# Tuning a minibinder against a head-tail adaptor protein

The starting design is an 83-residue minibinder that lays two helices against a head-tail adaptor protein from Micrococcales.

Target: MAGEIVVRLRDVATGVDPYGNPVETTTETAIPGAFFAPEQASRESTEVGRESVTIKPSLYFPKSWPDITARDRVRVRGREYAVDGEPADWRSPWGSSLGGLVVTLQRVEG

Starting design: SKEKEEELERLKFQLMIYQNQLKVLREDFKLQYKKALKRGGKMSEKELKRELKSIERIYHKYKNKQQKKISSTKKKIKEVENQ

A model of the two together, with the target as the first chain:
Amino acid sequence: MAGEIVVRLRDVATGVDPYGNPVETTTETAIPGAFFAPEQASRESTEVGRESVTIKPSLYFPKSWPDITARDRVRVRGREYAVDGEPADWRSPWGSSLGGLVVTLQRVEG
Amino acid sequence: SKEKEEELERLKFQLMIYQNQLKVLREDFKLQYKKALKRGGKMSEKELKRELKSIERIYHKYKNKQQKKISSTKKKIKEVENQ
Repeated sequence: MAGEIVVRLRDVATGVDPYGNPVETTTETAIPGAFFAPEQASRESTEVGRESVTIKPSLYFPKSWPDITARDRVRVRGREYAVDGEPADWRSPWGSSLGGLVVTLQRVEG
Repeated sequence: SKEKEEELERLKFQLMIYQNQLKVLREDFKLQYKKALKRGGKMSEKELKRELKSIERIYHKYKNKQQKKISSTKKKIKEVENQ
């Protein structure tokens, strides 16, 4: 399976405005080979009046280690997500980085 | 049901991850074993046997851990399918 293409969104400093504030531009980078699990409600229900437990969306790159950091956002299937924490690089006991990258995502508030 | 199908999708995604990690572990084991055999001309037969046994022991330890995750996930999938 070849996976799907996702888009990394990263803010990059491009200058300073007249008031000394940083000016940033969002760069977009296409990254192939992703497998995506959408956000889903948990079977574990909560009591009356409590929000349900939510399972966060995830990306898995079985054959690559794309440069995705906790600062980045990712667009997947037309929807934008923030990266939730540092992505996990699965390694073998001999240190080979062949186990791929797991990225946990969370919904971006509008 | 919708809840049943969503749970199956999540479990199958997790299973895919565990299975790929086992595949990677197996490939890396083969590489380490091959590298040890290549170095064999620089070490005694006893030293080589010790090295190979160490690589095998590490492999079996991590393989067993991964196979337990795979088995547990497959069992959960079957339980959900039978609801």

The first helix makes most of the contacts, running from target Gln40 past Phe35 and Tyr60 to the loop bearing Trp90 and Trp94. The second helix meets that loop at Pro93 and Trp94.

All structures and binding outcomes here are computed predictions, and none has been measured. Each mutant is built from and compared with the reference, the best design so far. Swapped residues belong to the binder, and their contact partners to the target.

## Mutant 1

Problem. Glycine goes in place of Glu6, isoleucine in place of Met16 and glutamine in place of Leu25. The originals touch target Gln40, Phe35 and Pro93, respectively. What happens?

Solution. The predicted effect is negative, and the binder has no reliable placement. Glycine may loosen the helix and glutamine weaken hydrophobic packing, but no swap can be singled out.

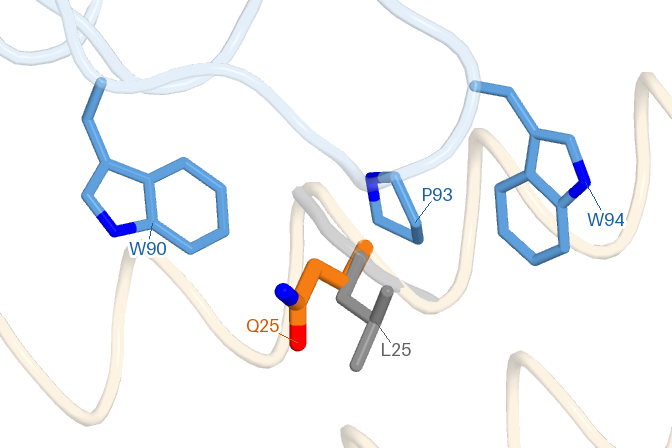
Glutamine in place of Leu25, overlaid on the earlier pose near target Trp90, Pro93 and Trp94, with the old side chain gray, the new orange and the target blue. Throughout, dashed lines are the polar contacts of just the one model drawn; the text counts only contacts that most of the models share.

## Mutant 2

Problem. Glu9 grazes target Pro38, Gln21 touches Trp90, and Val24 sits against Trp90, Leu98 and Gly99. How do aspartate, methionine and glutamate fare in their respective places?

Solution. They bring a predicted loss, with no trustworthy pose. Burying a charge at position 24 is one possible cause among the three swaps.

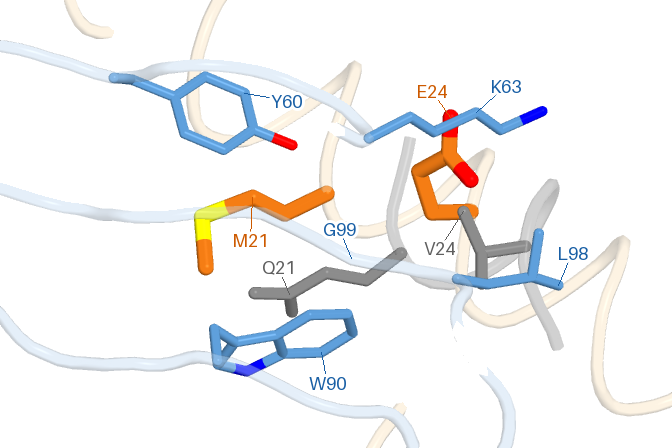
Glutamate in place of Val24 and methionine in place of Gln21, near target Trp90, Leu98 and Gly99.

## Mutant 3

Problem. Arg10 rests on target Gln40. What does tyrosine in its place do?

Solution. Predicted binding is about level, so the reference stays. The ring leans on Ile55 instead, apparently trading one contact for a comparable one.

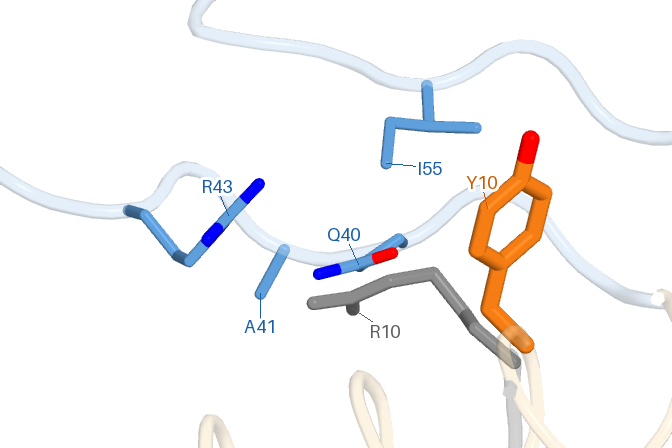
Tyrosine in place of Arg10, near target Gln40 and Ile55.

## Mutant 4

Problem. Consider glutamine in place of Arg10, beside target Gln40, with tyrosine in place of Gln66, which has no lasting contact. What follows?

Solution. The prediction hardly moves, and neither swap is kept. Gln10 touches Gln40 and Ile55, Tyr66 finds no steady partner, and binder Asp28 gains a hydrogen bond to target Ser96, all to little apparent effect.

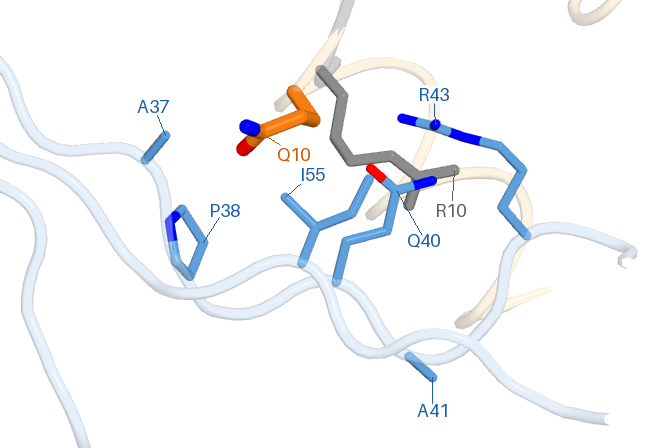
Glutamine in place of Arg10, near target Gln40 and Ile55.

## Mutant 5

Problem. Tyrosine in place of Arg10, beside target Gln40, now comes with tryptophan in place of binder Tyr62, which touches Pro93. How does the pair do?

Solution. A predicted gain makes this the reference. Tyr10 touches Gln40 and Ile55, while Trp62 spreads over Trp90, Ser92 and Pro93. Binder Glu6 also gains a backbone hydrogen bond with target Gln40. Since Tyr10 alone was neutral, the larger ring at 62 probably supplies the benefit.

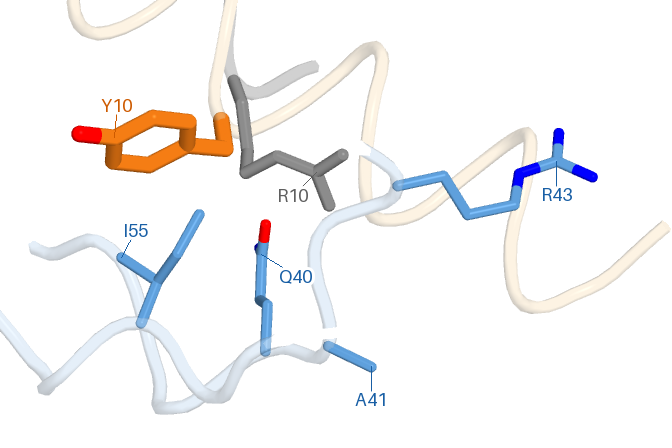
Tyrosine in place of Arg10, beside target Gln40 and Ile55.

## Mutant 6

Problem. Asn20 lies against target Tyr60 and Pro62, hydrogen bonding to the former and to the latter's backbone. What about aspartate in its place?

Solution. The predicted loss is large, and no dependable pose emerges. Aspartate adds charge and cannot donate a hydrogen bond, which may be costly with these neighbours.

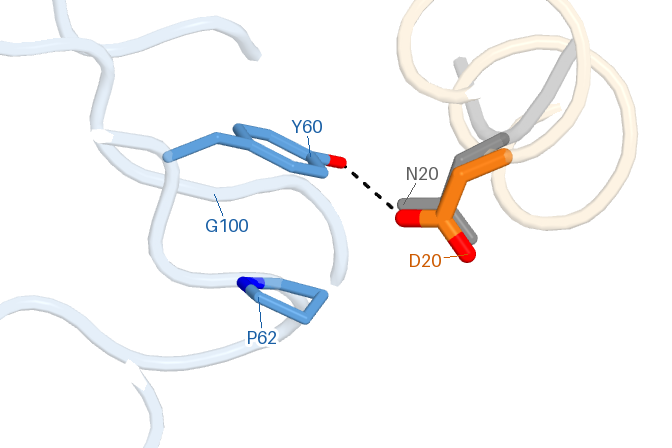
Aspartate in place of Asn20, near target Tyr60 and Pro62.

## Mutant 7

Problem. Phe13 covers target Phe35, Phe36, Ala37, Ser58, Leu59 and Tyr60. What comes of alanine in its place?

Solution. The predicted effect is strongly negative, leaving the placement uncertain. A methyl group presumably gives up the ring's packing and offers nothing in return.

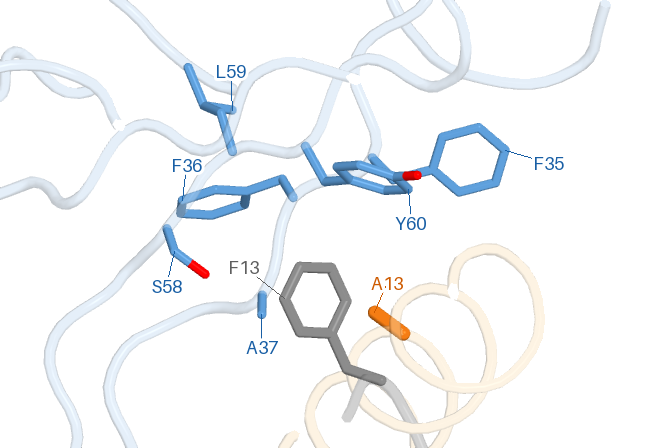
Alanine in place of Phe13, near target Phe35, Ala37 and Tyr60.

## Mutant 8

Problem. Gln21 leans on target Trp90. Does arginine in its place matter?

Solution. The predicted effect is negligible, and glutamine stays. Arginine touches the same ring, so either side chain seems adequate here.

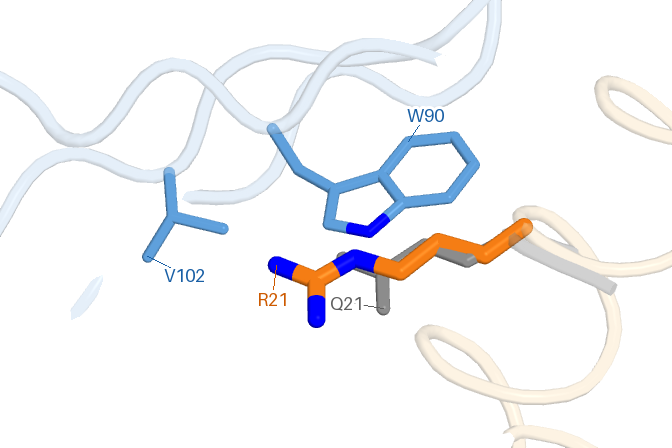
Arginine in place of Gln21, near target Trp90 and Val102.

## Mutant 9

Problem. Glu7 forms a salt bridge with target Arg43, Asn20 bonds to Tyr60 and the Pro62 backbone, and Val24 touches Trp90 and Leu98. What results from lysine, aspartate and serine in their respective places?

Solution. The predicted effect is positive, and all three enter the reference. Lys7 gives up the bridge and only brushes Gln40. Asp20 keeps the Tyr60 bond, while Ser24 touches Leu98 and hydrogen bonds to the Gly99 backbone. Elsewhere, binder Asp28 bonds to target Ser96, and binder Lys23 nears the like charge of target Lys63.

Aspartate alone was costly, so context matters. A small, polar Ser24 might accommodate it, though the swaps' contributions cannot be separated.

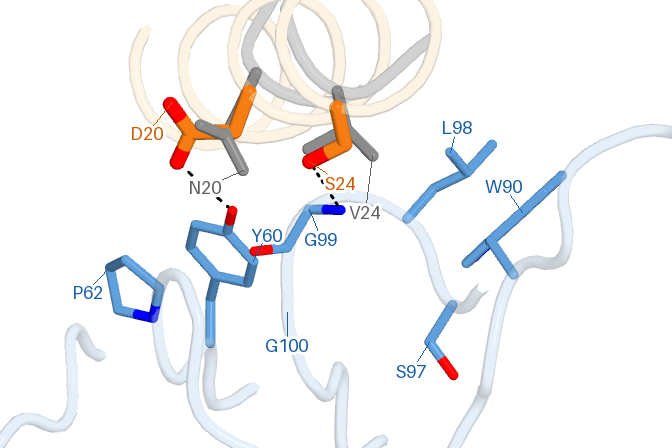
Aspartate in place of Asn20 and serine in place of Val24, near target Tyr60, Leu98 and Gly99.

## Mutant 10

Problem. Trp62 now rests on target Ser92 and Pro93. What happens with tyrosine back in its place?

Solution. A large predicted loss follows. Tyrosine reaches only Pro93, and binder Glu6 loses its backbone bond with target Gln40. A new bond from binder Ser24 to target Lys63 does not compensate. This single swap suggests that the loop favors the broader ring.

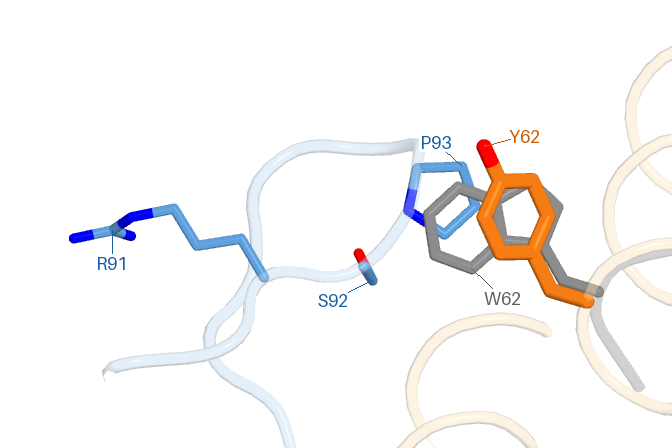
Tyrosine in place of Trp62, beside target Ser92 and Pro93.

## Mutant 11

Problem. Met16 nestles against target Phe35 and Tyr60. How does glutamine do in its place?

Solution. The predicted effect is sharply negative. Glutamine touches both rings too, so the contacts alone do not explain it. A polar amide probably suits this aromatic patch less well than nonpolar methionine.

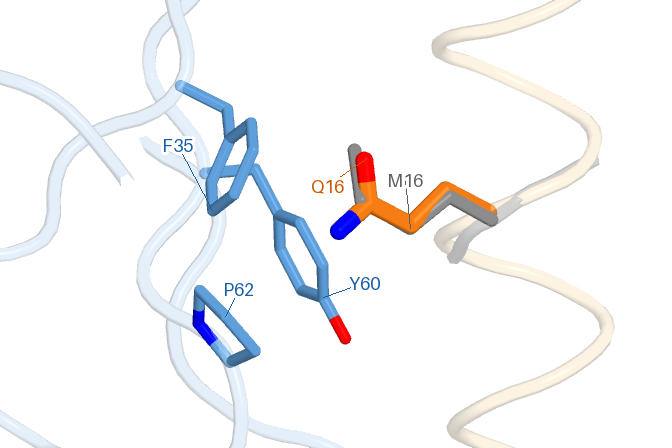
Glutamine in place of Met16, beside target Phe35 and Tyr60.

## Mutant 12

Problem. Glu6 shares a backbone hydrogen bond with target Gln40, and Tyr59 skims Trp94. What do valine and glutamine do in their respective places?

Solution. Predicted binding holds steady, and the reference stands. Val6 rests against Gln40 without the bond, and Gln59 still only skims Trp94. Both positions seem peripheral.

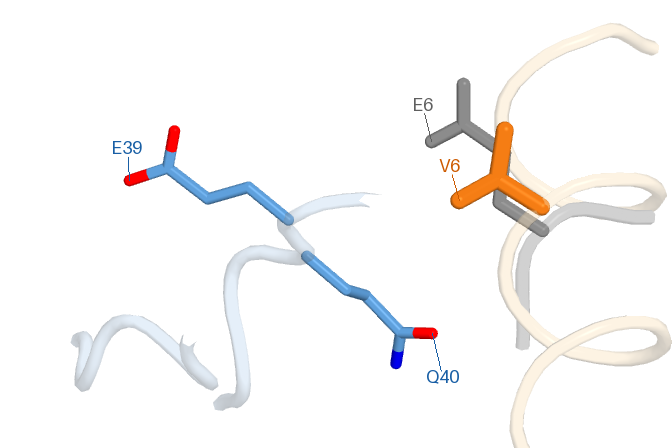
Valine in place of Glu6, near target Glu39 and Gln40.

## Mutant 13

Problem. Tyr10 touches target Gln40 and Ile55. What is the effect of valine in its place?

Solution. There is little predicted change, and tyrosine remains. Valine keeps only Gln40, and binder Glu6 loses its backbone bond, while binder Glu9 settles on target Pro38. Reaching Ile55 appears optional.

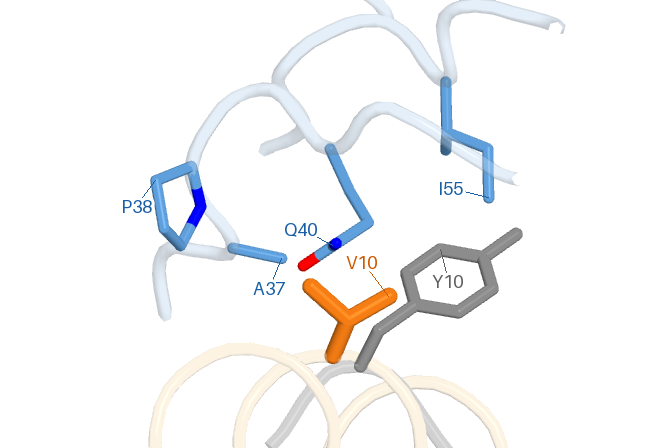
Valine in place of Tyr10, near target Gln40 and Ile55.

## Mutant 14

Problem. Phe13 spans target Phe35 to Ala37 and Ser58 to Tyr60, Leu25 touches Leu98, and Gln32 touches Trp94. How do tryptophan, tyrosine and lysine fare in their respective places?

Solution. The result is a heavy predicted loss, without a credible pose. The larger rings may crowd the interface, but any of the swaps could be responsible.

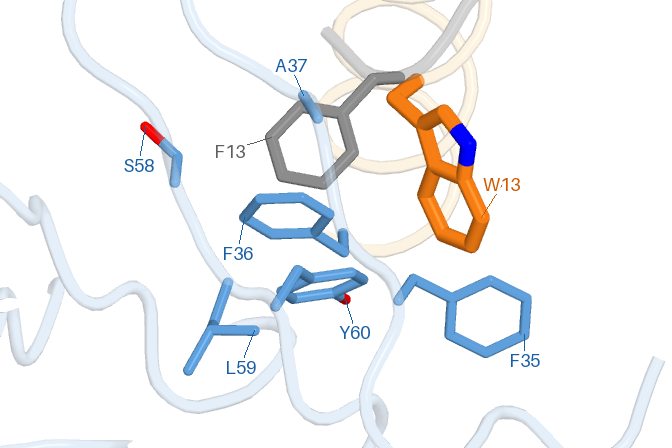
Tryptophan in place of Phe13, overlaid on the earlier pose near target Phe35, Ala37 and Tyr60.

## Mutant 15

Problem. What does asparagine do in place of Tyr10, which lies on target Gln40 and Ile55?

Solution. The predicted effect is roughly neutral, so the swap is dropped. Asn10 hydrogen bonds to Gln40, perhaps offsetting the lost packing and the lost backbone bond of binder Glu6.

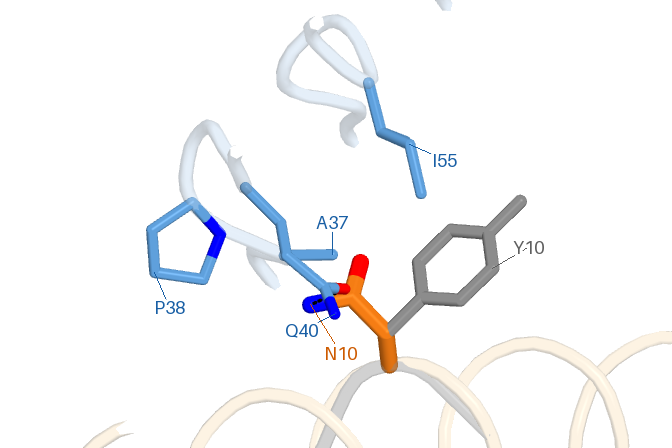
Asparagine in place of Tyr10, near target Gln40 and Ile55.

## Mutant 16

Problem. Phe13 lies across the target strands carrying Phe35 and Tyr60. What happens with asparagine in its place?

Solution. This yields a predicted gain and a new reference. Asn13 touches Ala37 and hydrogen bonds to the Phe35 backbone. Binder Glu6 and Glu9 settle on target Pro38, and Glu9 forms a salt bridge with target Arg77. Unlike alanine, asparagine can satisfy an exposed strand backbone, which plausibly helps repay the lost packing.

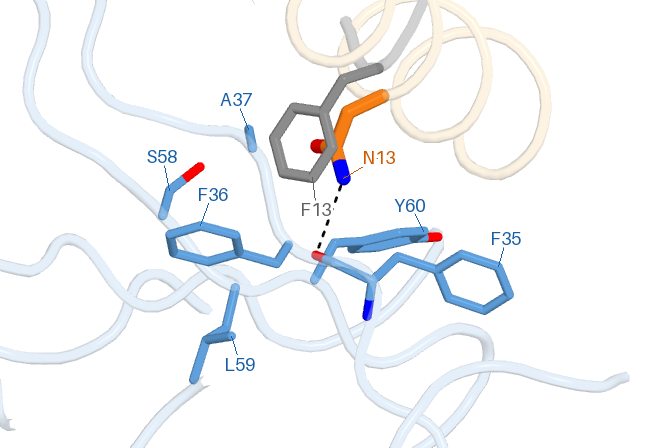
Asparagine in place of Phe13, near target Phe35 and Ala37.

## Mutant 17

Problem. Gln21 now touches target Trp90 and Leu98. What does arginine do in its place this time?

Solution. The predicted effect is positive, and the swap is kept. Arginine has the same partners, and binder Ile17 loses touch with target Val102, so the contacts leave the gain unexplained. Arginine can stack on tryptophan, and the intervening swaps may have made that more favorable.

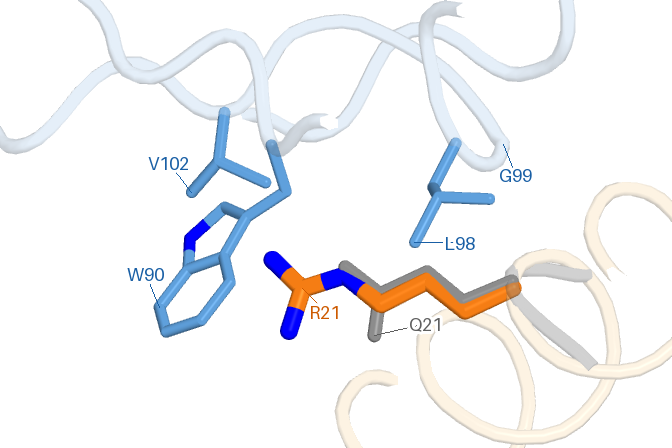
Arginine in place of Gln21, beside target Trp90 and Leu98.

## What this target wants

Mutant 17 is the best overall, with a confidently modelled interface and a large predicted gain over the start. It carries Lys7, Tyr10, Asn13, Asp20, Arg21, Ser24 and Trp62.

Final design: SKEKEEKLEYLKNQLMIYQDRLKSLREDFKLQYKKALKRGGKMSEKELKRELKSIERIYHKWKNKQQKKISSTKKKIKEVENQ

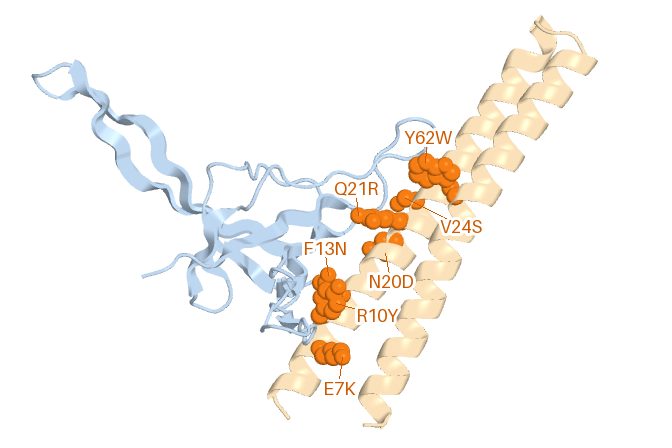
The final complex, with the target pale blue, the binder pale orange and side chains that differ from the start as orange spheres.

The predictions favor nonpolar methionine at binder position 16 against target Phe35 and Tyr60, and asparagine at 13 bonding to the Phe35 backbone. Along the target's Trp90 to Gly99 loop, they favor tryptophan at 62 and, in the final setting, arginine at 21. Aspartate at 20, bonded to target Tyr60, is favored only alongside Ser24 and Lys7.

Binder Asp28, Phe29, Ile55 and Ile58 also line that loop around target Trp94, but were never varied. Position 10 accepts aromatic, aliphatic and polar side chains alike.

The predictions argue against alanine at 13, glutamine at 16, tyrosine at 62 and aspartate at 20 on its own. Glutamate at 24 and tryptophan at 13 are suspect, though each was tried only with other swaps.